# Reading a minibinder interface on an Actinomycetota endonuclease

A tyrosine stands on one helix of our target, the only aromatic residue in the site we are going to study. Around it lie small and aliphatic side chains, several lysines and arginines, and a neighbouring β-strand. The target is an endonuclease from Actinomycetota, possibly a single domain of it, and its partner is a 66-residue minibinder. Nobody has measured binding here: every structure and every effect we discuss comes from a computer prediction.

Here is the target: MNATTTITSKAHAAVRRYLEIKGYAVVEDGWAHGQDAVDFIARDGDALVFITTQVRDNVGEGIPEIARDRKAFERIAAAYLTDADITDCAVRLDTVSLLVIGNDRALLKHHINALGEVG

And here is the starting binder: SPLSPKEEREAERRAALLIAAGIPPPVPEDEIEARAMDGDVLMLWDVDFKTGEIRKIWMVVPRPPQ

A model of the two together, with the target as the first chain:
């Protein structure tokens, strides 16, 4: 892979740094179970936040819309809580979207609690 | 009035095109209220992959004609 692979790696690193700037404690850098995967799992206080990322490099298409797959989230959250032997923990799904706008620069939008948003 | 999710996404698309074209610079946070009459106000995070800098930026994006 070439420029696309490099941008994906840069985007992943940028999201990790963004989460740390926001005060999240990243506990997993990538996590998968079966066919389900998330790019990060992090703590926001007492909540365990599952984070998917989307990266787009076509400026005219704008910042990517998030995918709200409740069933996939429920499966992977249950799997992780079981694997880590965690009980009685609030969970949520966040999405972080990046739009590459050239010359090693991107716009980032954080969609907090993607499944709980109204509207 | 707050933008609907669809309106917000369209404003974000226009903002991305303007920033990619180098027009105009972000608006200082303390000027946002005064500038809100000029267009749609957006907050975005600006990522510089070379330096690792990530910072909050504010944009005022002209509204489309009626």
């Amino acid at each position: 892979m070439n420029a696309t692979t490099t941008i994906t790696s840069k985007a992943h690193a940028a999201v990790r740094r963004y989460l740390e700037i926001k005060g999240y404690a990243v506990v997993e850098d990538g996590w998968a179970h079966g066919q389900d995967a998330v790019d990060f799992i992090a703590r926001d206080g007492d909540a365990l936040v599952f984070i998917t990322t989307q990266v787009r490099d076509n400026v005219g298409e704008g910042i990517p819309e998030i995918a709200r797959d409740r069933k996939a989230f429920e499966r992977i959250a249950a799997a992780y809580l079981t694997d880590a032997d965690i009980t009685d923990c609030a969970v949520r799904l966040d999405t972080v979207s990046l739009l590459v706008i050239g010359n090693d620069r991107a716009l980032l939008k954080h969609h907090i609690n993607a499944l709980g948003e109204v509207g | 009035s707050p933008l609907s999710p669809k309106e917000e996404r369209e404003a974000e698309r226009r903002a991305a095109l303007l920033i990619a074209a180098g027009i105009p610079p972000p608006v200082p946070e303390d000027e946002i209220e005064a500038r809100a009459m000029d267009g749609d106000v957006l907050m975005l995070w600006d990522v510089d992959f070379k330096t690792g800098e990530i910072r909050k930026i504010w944009m005022v994006v002209p509204r489309p004609p009626q």

At the outset, the binder's first strand pairs with the target's strand, through backbone hydrogen bonds from Trp45 to target Leu108 and from Val47 to target Ala106. Binder Trp45 and Ile54 meet our tyrosine, Tyr18, while the binder's first helix reaches target Val59, Ile63 and Lys109. We compare each variant with the parent, meaning the best design up to that point.

## 1. Gly52→Trp

We begin on the binder's second strand, where Gly52 makes a backbone hydrogen bond to target Arg17. With Gly52→Trp, the modelled complex holds together much as before, and the parent stays.

The hydrogen bond survives, and the indole lies against target Lys10, Ala13 and Ala14. But binder Phe49 loses touch with target Ala11, Ala14 and Leu98. The gain and the loss may simply cancel.

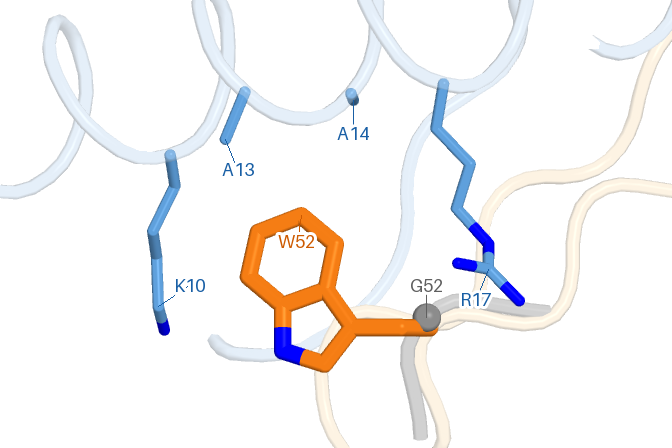
Gly52→Trp beside target Lys10, Ala13, Ala14 and Arg17, with the old residue in gray, the new side chain in orange and the target's residues in blue. The close-ups each come from a single predicted structure, whose polar contacts are dashed; the text follows the consensus of the predictions, so the two can differ.

## 2. Ile23→Asn

Ile23 sits in a binder loop and has no lasting contact with the target. With Ile23→Asn, the binder is predicted to grip about the same, so we keep the parent.

Asparagine makes no steady contact either. Trading a hydrophobic side chain for a polar one seems to matter little here.

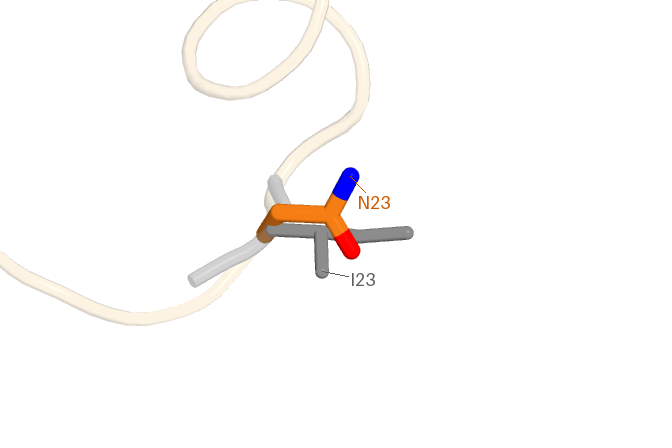
Ile23→Asn, with no target residue near enough to draw.

## 3. Pro5→Ala

Pro5 lies near the start of the binder's first helix, without a stable partner on the target. In the event of Pro5→Ala, predicted affinity stays put, and so does the parent.

Alanine also finds no regular partner. Both residues suit the first turn of a helix, which may be why the exchange passes unnoticed.

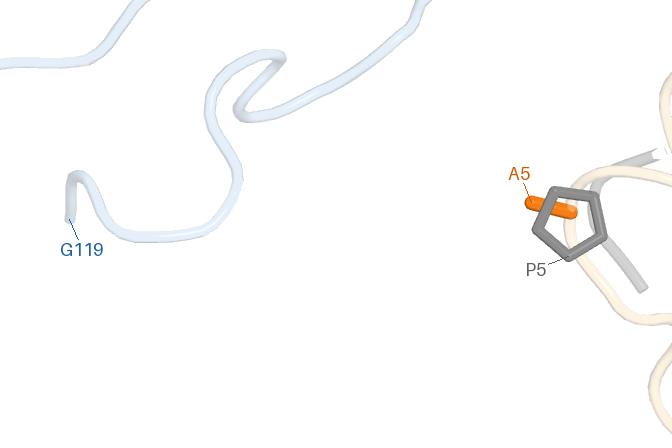
Pro5→Ala, shown with target Gly119.

## 4. Pro25→Ile

Pro25 belongs to the loop after the binder's first helix and does not consistently touch the target. Computed affinity after Pro25→Ile stands above that of the parent, and this variant becomes our new parent.

Notice that the isoleucine itself makes no steady contact. The difference appears on the first strand, where binder Leu44 now rests against target Ile63, Leu107 and Lys109. Removing proline's backbone constraint may let the binder settle differently and bring that leucine to the surface of the target.

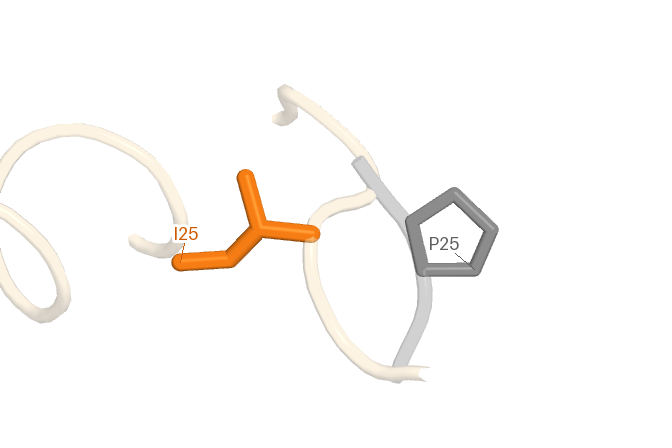
Pro25→Ile, with the earlier binder superimposed on the new pose and no target residue close enough to show.

## 5. Pro28→Phe

A little further along the loop, Pro28 likewise has no regular contact with the target. Per the model, Pro28→Phe probably enhances recognition. We carry it forward together with Ile25.

Again the new side chain stays off the interface while contacts shift elsewhere. Binder Ile19 gains target Val59, and binder Asp48 forms a salt bridge with target Arg105. Against that, binder Arg55 approaches the like charge of Arg105, binder Arg9 loses its salt bridge to target Glu65, and binder Arg13 stops packing against target Gly60 and Gly62. A small repositioning is plausible, but this mixed exchange does not identify the source of the gain.

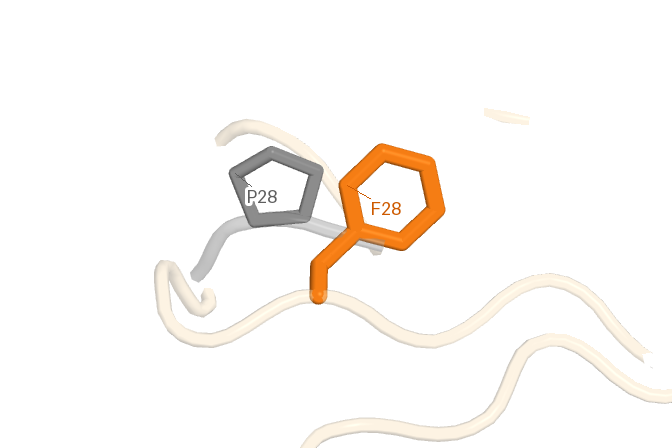
Pro28→Phe, with no target residue within drawing range.

## 6. Ile19→Leu

Now to the binder's first helix, where Ile19 leans on target Val59 and Ile101. When introduced into this binder, Ile19→Leu has no appreciable effect on predicted binding. The parent is unchanged.

Leucine only grazes target Val59, Ile101 and Leu107. Apparently an aliphatic residue of the same size can serve here even with a looser fit.

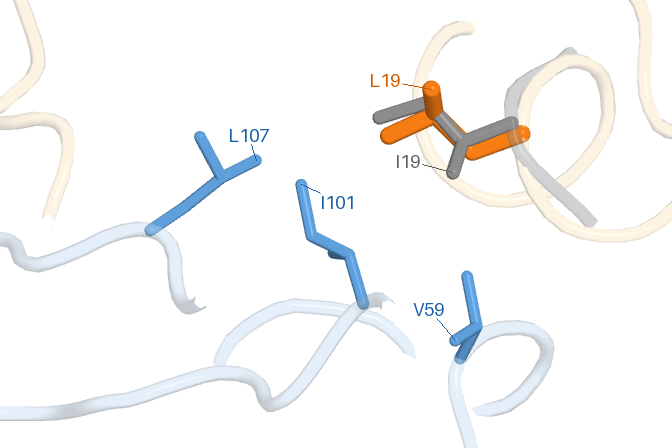
Ile19→Leu among target Val59, Ile101 and Leu107.

## 7. Ala36→Arg

Ala36 is on the binder's second helix and makes no sustained contact with the target. With Ala36→Arg, the complex is expected to remain about as stable as before, and we stay with the parent.

The arginine finds no partner on the target. Its positive charge is presumably too distant to matter.

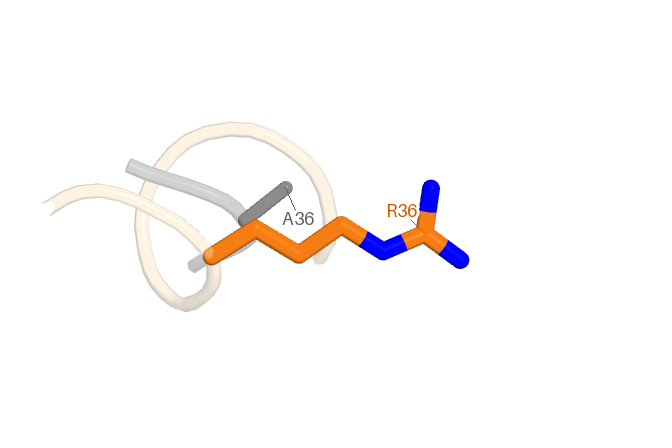
Ala36→Arg, with no target residue close enough to appear.

## 8. Ile19→Phe

We return to binder Ile19 and its neighbours, target Val59 and Ile101. With Ile19→Phe, the modelled binder grips the target worse, so isoleucine stays.

The ring contacts target Ile101 and Leu107 but gives up Val59, and the salt bridge from binder Asp48 to target Arg105 disappears. Since leucine gets by with only light contact, lost packing is unlikely to be the whole story. More likely, the larger, rigid ring sits awkwardly on this aliphatic patch.

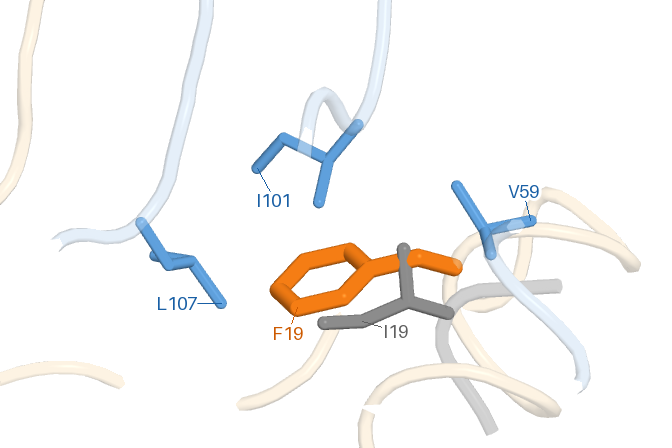
Ile19→Phe next to target Val59, Ile101 and Leu107.

## 9. Pro26→Ile

Pro26 follows Ile25 in the binder's loop and has no steady target contact. After Pro26→Ile, affinity will probably stay where it is, and the parent stands.

The isoleucine does not engage the target. Binder Trp45 loses target Ile21 and binder Ile54 loses target Ala14, at no evident cost. So replacing a proline in this loop is no general recipe; the position matters.

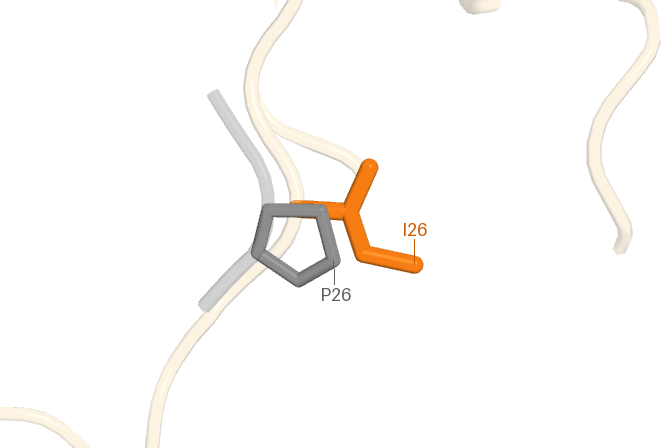
Pro26→Ile, with no target residue near enough to include.

## 10. Phe49→Tyr

Phe49 sits in the turn between the binder's strands. It nestles among target Lys10, Ala11, Ala14, Leu98, Asp104, Arg105 and Ala106, and makes a backbone hydrogen bond with Asp104. Predicted affinity after Phe49→Tyr falls below that of the parent, and we keep phenylalanine.

Tyrosine retains the backbone bond and most of the neighbours, but loses Ala11, Leu98 and Arg105. The likely difficulty is the hydroxyl, which lengthens the ring and needs a polar partner that the hydrophobic part of this pocket cannot offer.

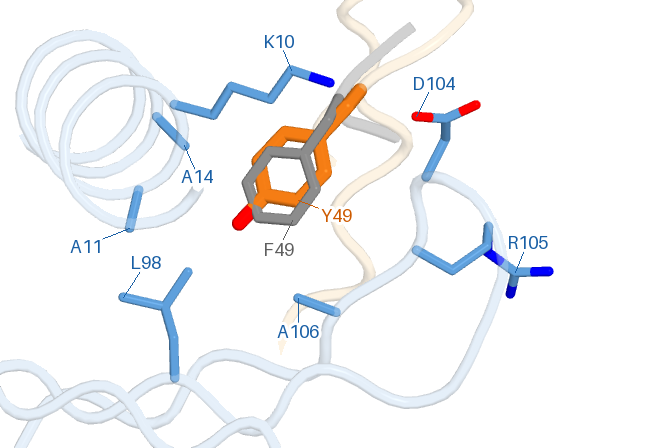
Phe49→Tyr amid target Lys10, Ala11, Ala14, Leu98, Asp104, Arg105 and Ala106.

## 11. Leu44→Phe

On the binder's first strand, Leu44 lies against target Ile63 and Lys109 in the current parent. According to the model, Leu44→Phe probably leaves recognition intact. We retain leucine.

Phenylalanine keeps Ile63 and exchanges Lys109 for target Leu107, while binder Ile54 loses target Ala14. This spot seems to accept either shape of large hydrophobic side chain.

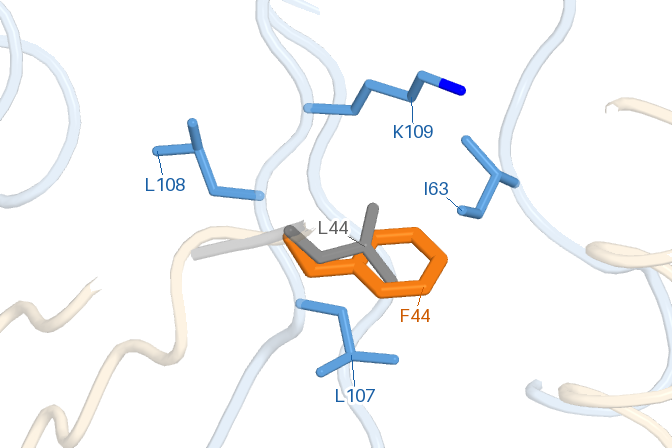
Leu44→Phe near target Ile63, Leu107, Leu108 and Lys109.

## 12. Ile32→Ala

Ile32, on the binder's second helix, has no persistent contact with the target. Introducing Ile32→Ala makes little difference to computed binding, and the parent remains.

Alanine is no more involved than isoleucine. The interface does not appear to depend on bulk at this position.

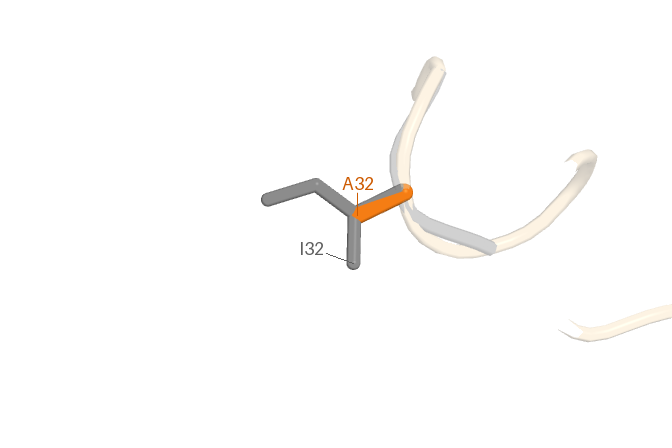
Ile32→Ala, with no target residue close enough to draw.

## 13. Leu44→Ala

Back to binder Leu44, which touches target Ile63 and Lys109. Owing to Leu44→Ala, the predicted complex weakens greatly, and we set the variant aside.

Alanine reaches only target Leu107. The binder's Glu12 stops packing against target Lys109, its Ile19 loses Val59 and its Trp45 loses Ile21, although its Ala16 picks up Val59. Leucine and phenylalanine both reach target Ile63, and alanine does not. We can infer that position 44 needs enough bulk to fill this space and support the packing around it.

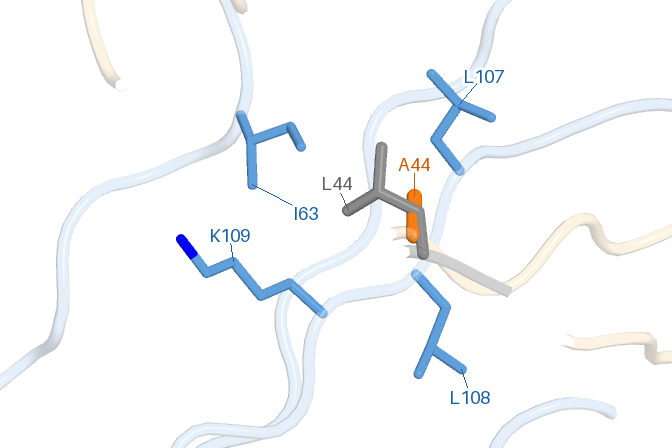
Leu44→Ala alongside target Ile63, Leu107, Leu108 and Lys109.

## 14. Leu42→Val

Leu42 lies earlier on the same binder strand, without a steady target contact. With Leu42→Val, the binder is expected to hold on about equally well, so the parent continues.

Valine also stays out of the interface. Binder Leu44 gains target Leu107 as binder Met59 loses it, which looks like an even trade.

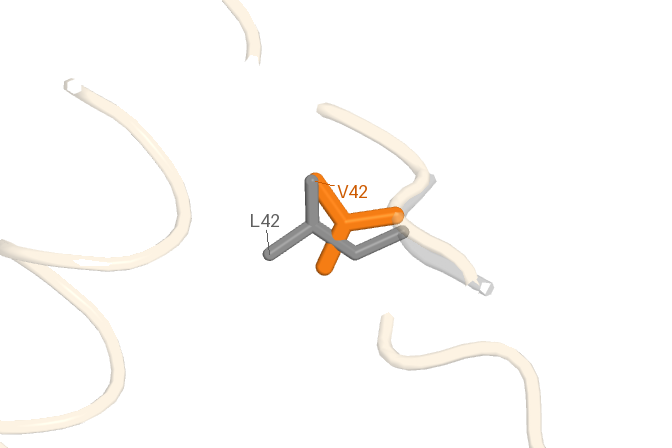
Leu42→Val, with no target residue near enough to be shown.

## 15. Val47→Glu

Binder Val47 pairs its backbone with target Ala106 and packs its side chain against Ala106 and Leu108. In the event of Val47→Glu, affinity is predicted to drop sharply. Valine stays.

Glutamate keeps the backbone bond, touches target Ala14 and even forms a salt bridge with target Arg17, while binder Phe49 gains target Val100. But the packing against Ala106 and Leu108 is gone. The binder's Glu12, Ile19 and Trp45 also lose target Ile63, Ile101 and Ile21, respectively. A salt bridge probably cannot repay the cost of putting a charge into this hydrophobic seam, particularly in place of a residue so well suited to a strand.

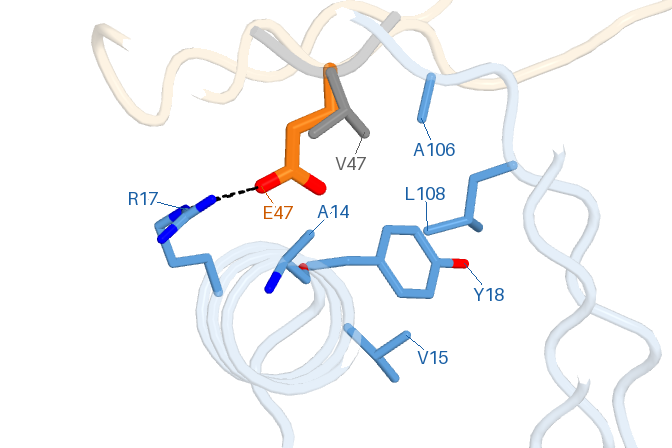
Val47→Glu surrounded by target Ala14, Val15, Arg17, Tyr18, Ala106 and Leu108.

## 16. Asp46→Gln

Next door on the binder's strand, Asp46 forms a salt bridge with target Arg105. Modelled affinity after Asp46→Gln is about level with that of the parent, which we keep.

Glutamine merely brushes target Ile101, Arg105 and Ala106. Binder Asp48 loses its own bridge to Arg105, but binder Arg55 no longer crowds that arginine, and binder Val47 shifts its packing from target Ala106 to Ala14. Relieved repulsion may offset the lost attraction, or these salt bridges may contribute little.

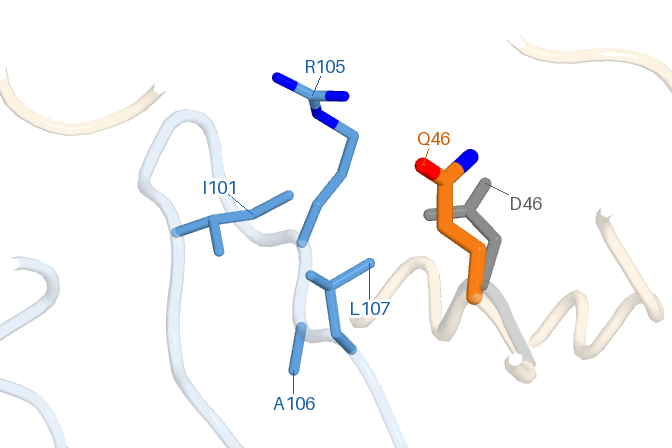
Asp46→Gln beside target Ile101, Arg105, Ala106 and Leu107.

## 17. Phe49→Thr

We revisit binder Phe49, in the pocket that includes target Ala11, Ala14, Leu98 and Ala106. Per the model, Phe49→Thr probably impairs recognition, and the parent stands.

Threonine preserves the backbone bond to target Asp104 and adds a side-chain hydrogen bond to that backbone, but packs only against Lys10 and Asp104. Binder Trp45 loses target Ile21, binder Ile54 loses target Ala14, and binder Asp48 loses its bridge to target Arg105. Taken with the tyrosine result, this suggests a pocket that prefers a large, wholly nonpolar side chain.

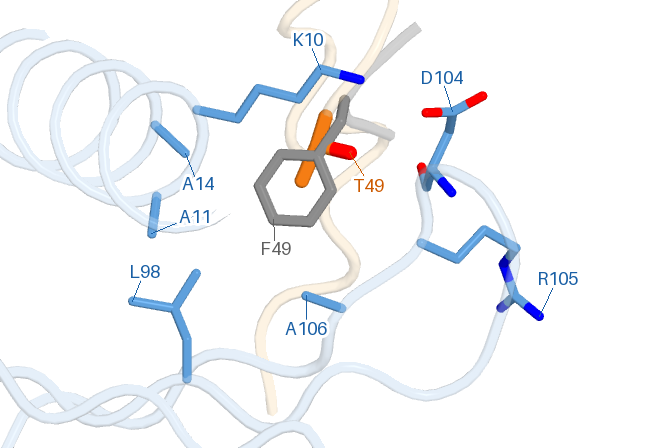
Phe49→Thr among target Lys10, Ala11, Ala14, Leu98, Asp104, Arg105 and Ala106.

## What this target wants

Our best design is variant 5, carrying Pro25→Ile/Pro28→Phe. It is predicted to bind far better than the starting binder, and its interface is modelled with confidence.

Its sequence is: SPLSPKEEREAERRAALLIAAGIPIPVFEDEIEARAMDGDVLMLWDVDFKTGEIRKIWMVVPRPPQ

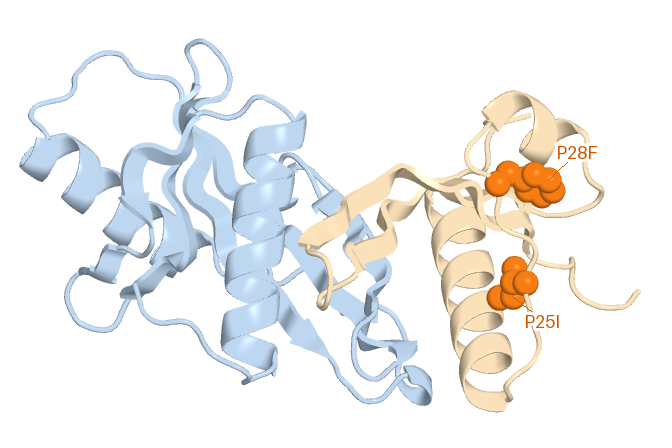
The final complex, with the target in pale blue, the binder in pale orange and the side chains that differ from the start as orange spheres.

The predictions favor a binder strand paired with target Ala106 and Leu108 and supported by hydrophobic side chains. Binder position 44 wants bulk, leucine or phenylalanine, against target Ile63. Position 47 suits valine against target Leu108, and position 49 suits phenylalanine in the pocket by target Ala14 and Leu98. Position 19 takes isoleucine or leucine near target Val59 and Ile101. Binder Trp45 and Ile54 cover target Tyr18 and Ile21, though no variant tests them directly.

Acidic binder residues face target Arg105 and Lys109, but the salt bridges to Arg105 appear dispensable. Away from the interface, the predictions favor Ile25 and Phe28 over the original prolines, apparently through indirect effects on the fit.

What the predictions warn against is alanine at binder position 44, glutamate at 47, tyrosine or threonine at 49, and phenylalanine at 19. On this target, they favor keeping the hydrophobic fit over trading it for a new polar contact.